User: The target is an HMA domain-containing protein, or possibly one domain of it: MSTQKFKTNIKCGGCISTVTPVLDKTPGIYKWEVDTNNPDKILTIEGDATSEAVIKAVQGAGFTATELKD
The starting binder is this nanobody: QVQLVESGGGLVQAGGSLRLSCAASGRTDNIYRMGWFRQAPGKERESVAAINWYDGITHYADSVKGRFTISRDNSKNTVYLQMNSLKPEDTAVYYCAALERIYGDSYRTKEYWGQGTQVTVSS
How does it sit?

Expert: Numbering each chain sequentially, the binder's CDR3 runs along the target's strand from Y30 to D35 and reaches the loop at T36 and N37. CDR1 and CDR2 meet the target's helix at D24 and K25, while the binder's framework F37 rests on target M1 and Y30. These structures and all the binding effects are computed, not measured, however plausible they look.

User: The first step is S to N at position 106 in CDR3, where the serine hydrogen-bonds to target D35 and N37. Gain, loss or no change?

Expert: No real change is predicted, so the start remains the working design. Asparagine bonds to target D35 and the backbone of T36 and N37, apparently trading one set of polar contacts for a comparable one.

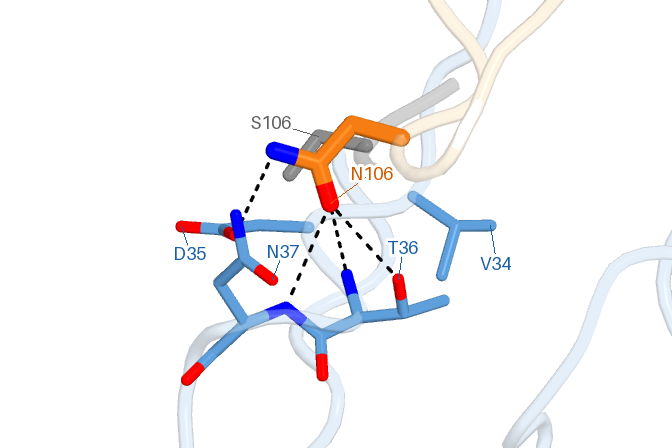
S to N at position 106 near target D35, T36 and N37, with the old side chain gray, the new one orange and target residues blue. Here and below, any dashes link polar atoms that lie close in one sampled model; only those that persist from model to model count as bonds in the text.

User: In CDR3, L99 lies against target Y30 and K31, and R108 against E33. Do L to N at position 99 and R to P at position 108 strengthen or weaken the complex?

Expert: They weaken it in the model, and neither is kept. No reliable pose emerges. Proline might distort the stretch that follows the target's strand, but either mutation could be responsible.

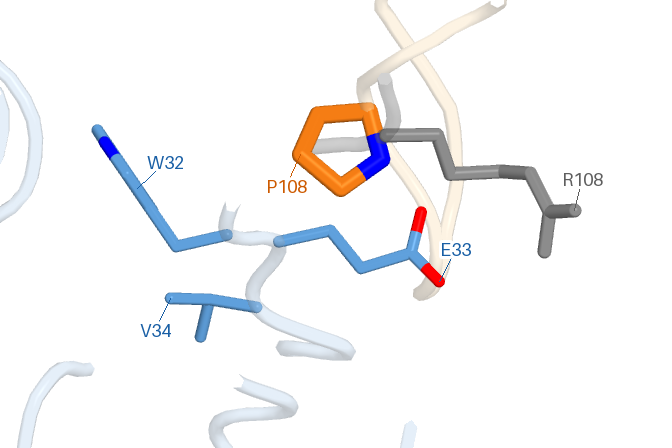
R to P at position 108, laid onto the earlier design's pose, beside target W32, E33 and V34.

User: Binder Y107 touches target G13 and I16 and pairs its backbone with V34. If I introduce Y to M at position 107 with L to Y at position 99, does binding go down?

Expert: No, predicted binding holds steady, and the working design stays. Methionine keeps the backbone pairing and contacts target I16 and W32, while the new tyrosine touches only K31. The ring at 107 seems dispensable, though the mutations could offset each other.

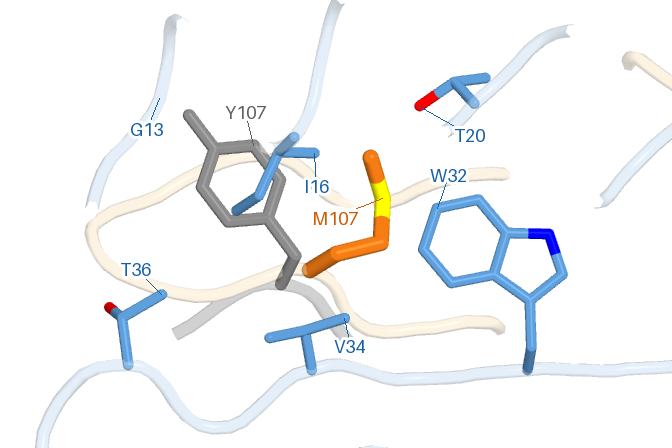
Y to M at position 107, with target G13, I16, W32 and V34.

User: Binder T109 rests on target K31 and hydrogen-bonds with W32 and E33. Gain, loss or no change from T to V at position 109 plus Y to T at position 107?

Expert: A predicted gain, and both enter the working design. Threonine touches target I16 and W32 and still pairs with V34. Valine lies against target K31 and E33, keeping its backbone bond to E33. Both side chains are beta-branched, which may suit an extended chain beside a strand, but the credit can't yet be divided.

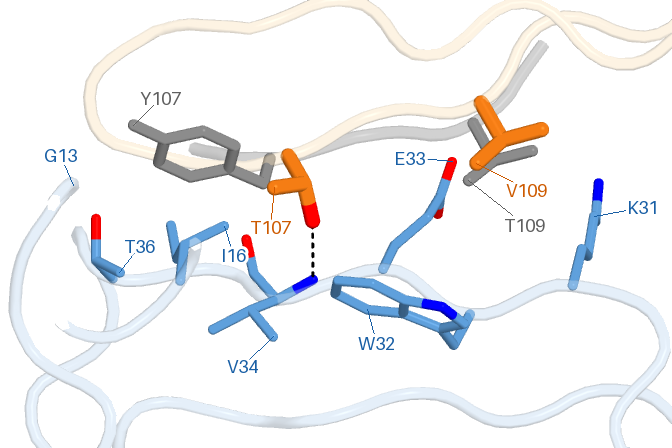
Y to T at position 107 and T to V at position 109, with target I16, K31, W32, E33 and V34.

User: I57 in CDR2 touches target K25, and binder S106 now bonds to target T36. Do I to F at position 57 and S to Y at position 106 strengthen or weaken the complex?

Expert: They strengthen it greatly in the prediction, and both carry forward. Phenylalanine stays on target K25. Tyrosine spreads over target E33, V34 and D35 and hydrogen-bonds to E33, while binder D105 gains backbone pairing with target T36. The rings probably cover more surface, though neither is tested alone.

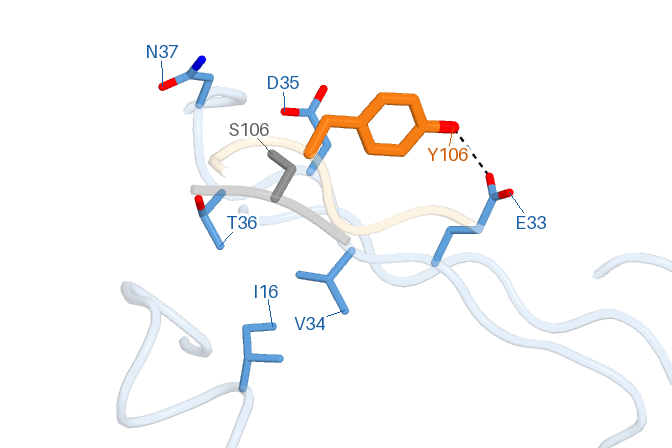
S to Y at position 106, with target E33, V34, D35 and T36.

User: Binder T107 touches target I16 and pairs with V34. If I introduce T to Y at position 107 alone, does binding go down?

Expert: Yes, predicted binding drops, so threonine stays. Tyrosine reaches target I16 and T36, but binder Y103 leaves I16, and binder D105 loses its backbone pairing with T36 and its contact with N37. The ring seems to displace its neighbors.

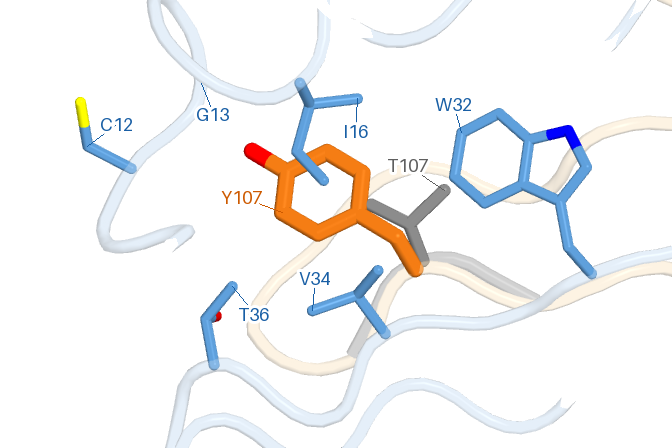
T to Y at position 107, with target G13, I16, V34 and T36.

User: E111 in CDR3 bonds to target Y30 and forms a salt bridge with K31, though it sits near E46. Gain, loss or no change from E to K at position 111 with T to A at position 107?

Expert: A large predicted loss, with no dependable pose, so both are dropped. Lysine would put a positive charge beside target K31, a plausible cause, although alanine's lack of branching could also matter.

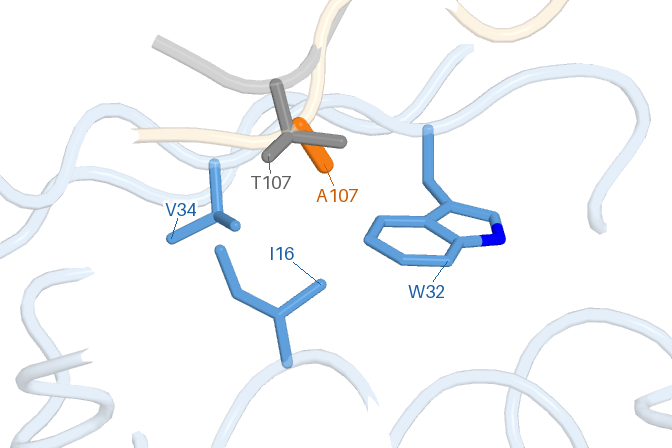
T to A at position 107, with target I16, W32 and V34.

User: N52 in CDR2 hydrogen-bonds to the backbone of target D24. Does N to L at position 52 strengthen or weaken the complex?

Expert: It strengthens the modelled complex and joins the working design. Leucine nestles against target D24 and K25, and binder Y54 gains a hydrogen bond to D24. Even charged residues have carbon-rich parts, and covering those appears to be worth more here than asparagine's bond.

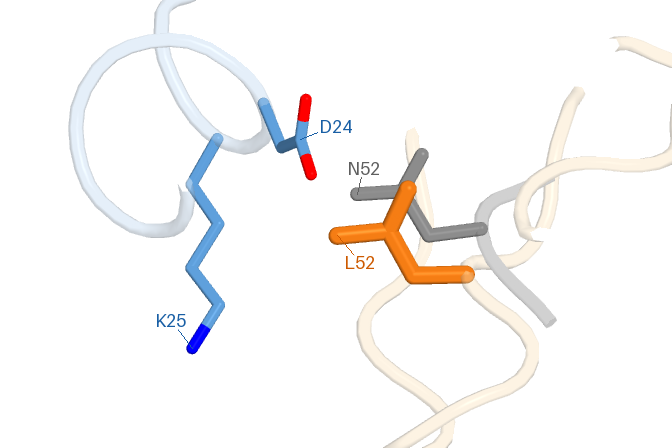
N to L at position 52, with target D24 and K25.

User: Binder T107 now makes only its backbone pairing with target V34. If I introduce T to Y at position 107 in this setting, does binding go down?

Expert: Yes, it is again predicted to drop, and threonine remains. Tyrosine adds contact with target I16 and T36, but binder Y103 loses I16, R101 loses W32, and Y106 loses its bond to E33. Extra contact at one position apparently costs more across the loop.

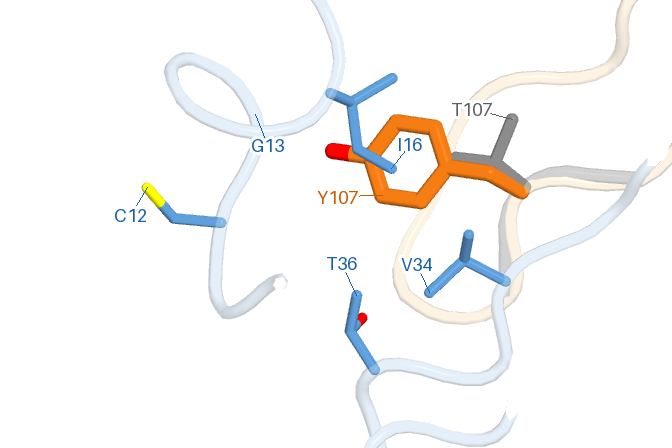
T to Y at position 107, with target C12, G13, I16, V34 and T36.

User: R33 in CDR1 bonds to the backbone of target I29 and Y30, and Y54 in CDR2 bonds to target D24. Gain, loss or no change from R to H at position 33 and Y to E at position 54?

Expert: A large loss is predicted, and neither is retained. The pose is too uncertain to read. Histidine may lack arginine's reach, and glutamate may repel target D24, but the effects aren't separable.

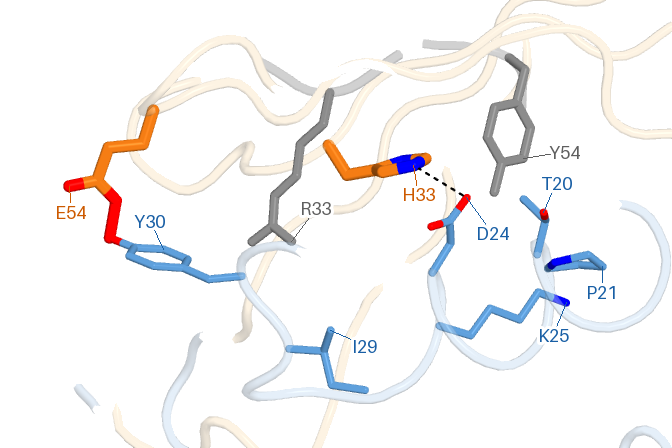
R to H at position 33 and Y to E at position 54, with target D24, K25, I29 and Y30.

User: Binder L52 covers target D24 and K25, and binder Y106 covers target E33 to D35. Do L to G at position 52 and Y to E at position 106 strengthen or weaken the complex?

Expert: They weaken it sharply in the model, so the working design stands. Glycine makes no lasting contact, and glutamate sits near the like charge of target D35. Binder D55 also loses its salt bridge with target K25. Lost packing and repulsion may both contribute.

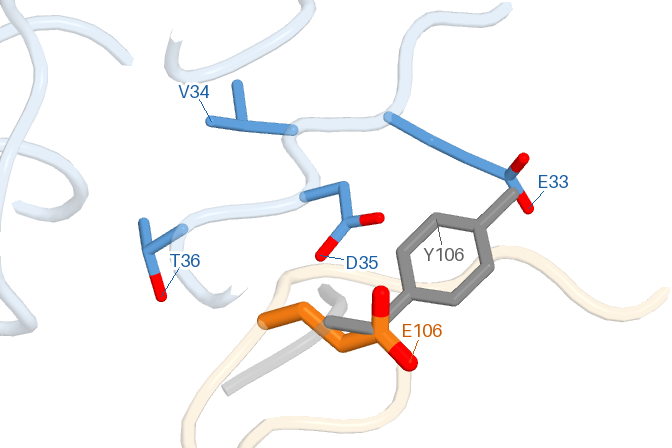
Y to E at position 106, with target E33, V34, D35 and T36.

User: At those same CDR3 sites along the target's strand, if I introduce Y to S at position 106 and T to Y at position 107, does binding go down?

Expert: Yes, computed binding falls, and the pair is set aside. Serine bonds only to target D35. Tyrosine touches target I16, and binder Y103 and D105 again lose contacts. Since tyrosine at 107 is unfavorable alone, serine's share is unclear.

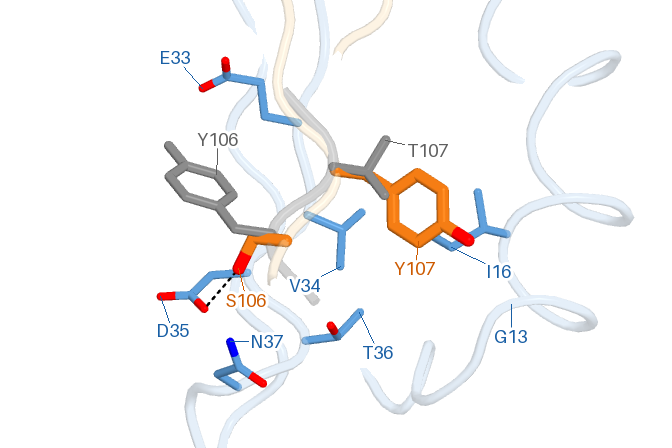
Y to S at position 106 and T to Y at position 107, with target I16, E33, V34 and D35.

User: D105 in CDR3 bonds through its backbone to target T36 and touches N37. Gain, loss or no change from D to E at position 105?

Expert: Essentially no predicted change, so aspartate stays. Glutamate keeps those contacts and adds backbone pairing with target N37. These bonds use the binder's main chain, which may explain why side-chain length matters little.

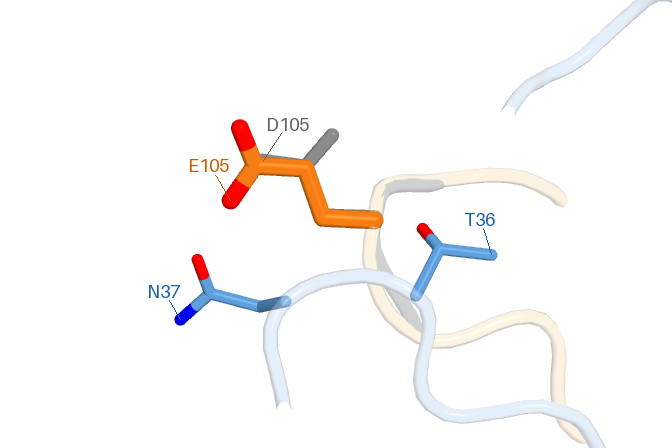
D to E at position 105, with target T36 and N37.

User: H59 in CDR2 bonds to target D24's backbone and touches K25. R101 in CDR3 forms a salt bridge with target D24 and rests on W32. Do H to Q at position 59 and R to D at position 101 strengthen or weaken the complex?

Expert: They are predicted to weaken it greatly, leaving no trustworthy pose, and both are discarded. Reversing the charge facing target D24 is a likely cause, but glutamine can't be cleared.

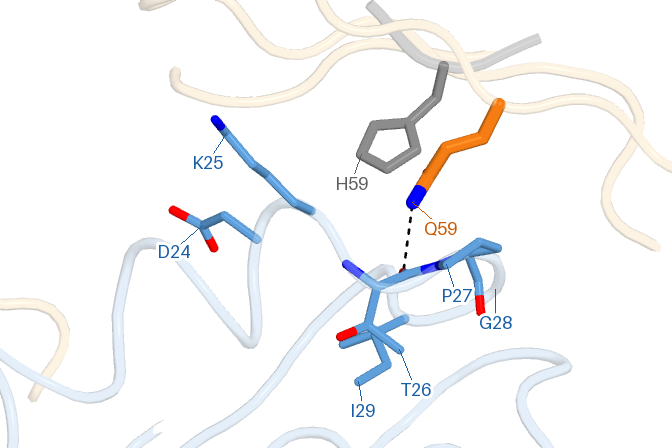
H to Q at position 59, with target D24, K25 and T26.

User: Back beside target T36 and N37, if I introduce D to Y at position 105, does binding go down?

Expert: No, it holds steady in the prediction, and the working design is unchanged. Tyrosine preserves the same contacts, suggesting that this position doesn't need a negative charge.

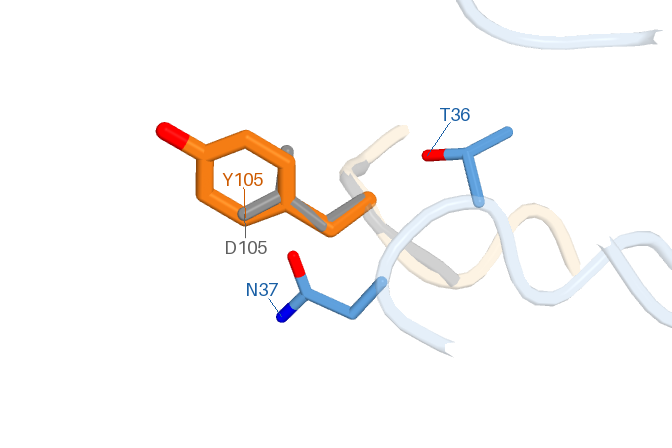
D to Y at position 105, with target T36 and N37.

User: Y32 in CDR1 lies against target D24. Gain, loss or no change from Y to L at position 32 with D to W at position 105?

Expert: A large predicted loss, so neither is adopted. Leucine only grazes target D24, while tryptophan keeps the bonds to T36 and touches D35 and N37. Position 105 tolerates other substitutions, which points toward position 32, though tryptophan's bulk isn't tested alone.

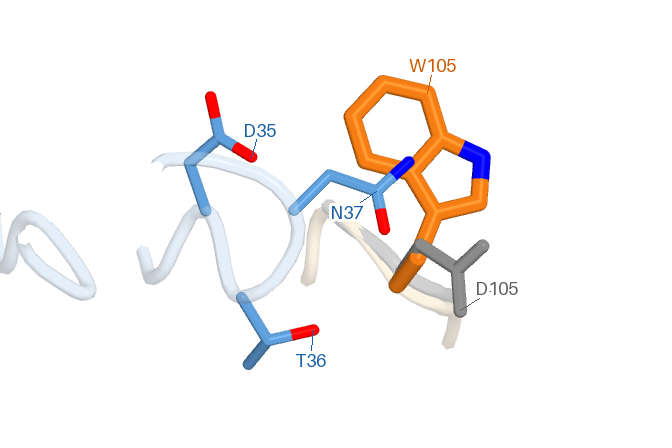
D to W at position 105, with target D35, T36 and N37.

User: Binder F57 rests on target K25, and binder Y106 on target E33 to D35. Do F to I at position 57 and Y to S at position 106 strengthen or weaken the complex?

Expert: They weaken it greatly in the model, so both rings stay. Isoleucine still touches target K25, but binder H59 loses D24 and K25, and Y54 loses its bond to D24. Serine bonds to target T36 instead of covering the strand. This supports the aromatic pair without showing which matters more.

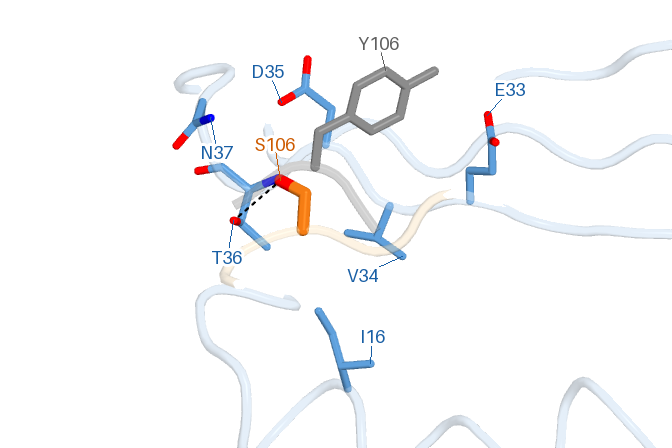
Y to S at position 106, with target E33, V34, D35 and T36.

User: Which design comes out best overall?

Expert: The one carrying L52, F57, Y106, T107 and V109. It is predicted to bind far better than the start, with a confidently modelled interface.
Its sequence is: QVQLVESGGGLVQAGGSLRLSCAASGRTDNIYRMGWFRQAPGKERESVAAILWYDGFTHYADSVKGRFTISRDNSKNTVYLQMNSLKPEDTAVYYCAALERIYGDYTRVKEYWGQGTQVTVSS

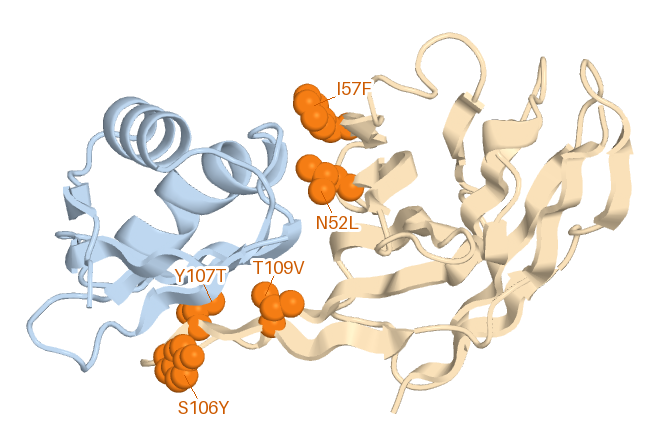
The final complex, with the target pale blue, the binder pale orange and side chains that differ from the start as orange spheres.

User: What does this target want from a binder?

Expert: The predictions favor covering the target's D24 and K25 with leucine at binder position 52 and aromatic rings at 32, 54 and 57. Along the target's strand, they favor backbone bonds from binder positions 105, 107 and 109, with tyrosine at 106, compact threonine at 107 and valine at 109. Position 105 accepts aspartate, glutamate or tyrosine.

They also favor keeping binder R101 opposite target D24, binder E111 opposite target K31, and binder R33 reaching the target's backbone at I29 and Y30. Avoid tyrosine at 107, and be wary of proline at 108, stripping the side chain from 52, or placing like charges against target D24, K31 or D35. Only the preferences at 52, 105 and 107 have direct support from single mutations; the others rest on paired mutations and are less certain.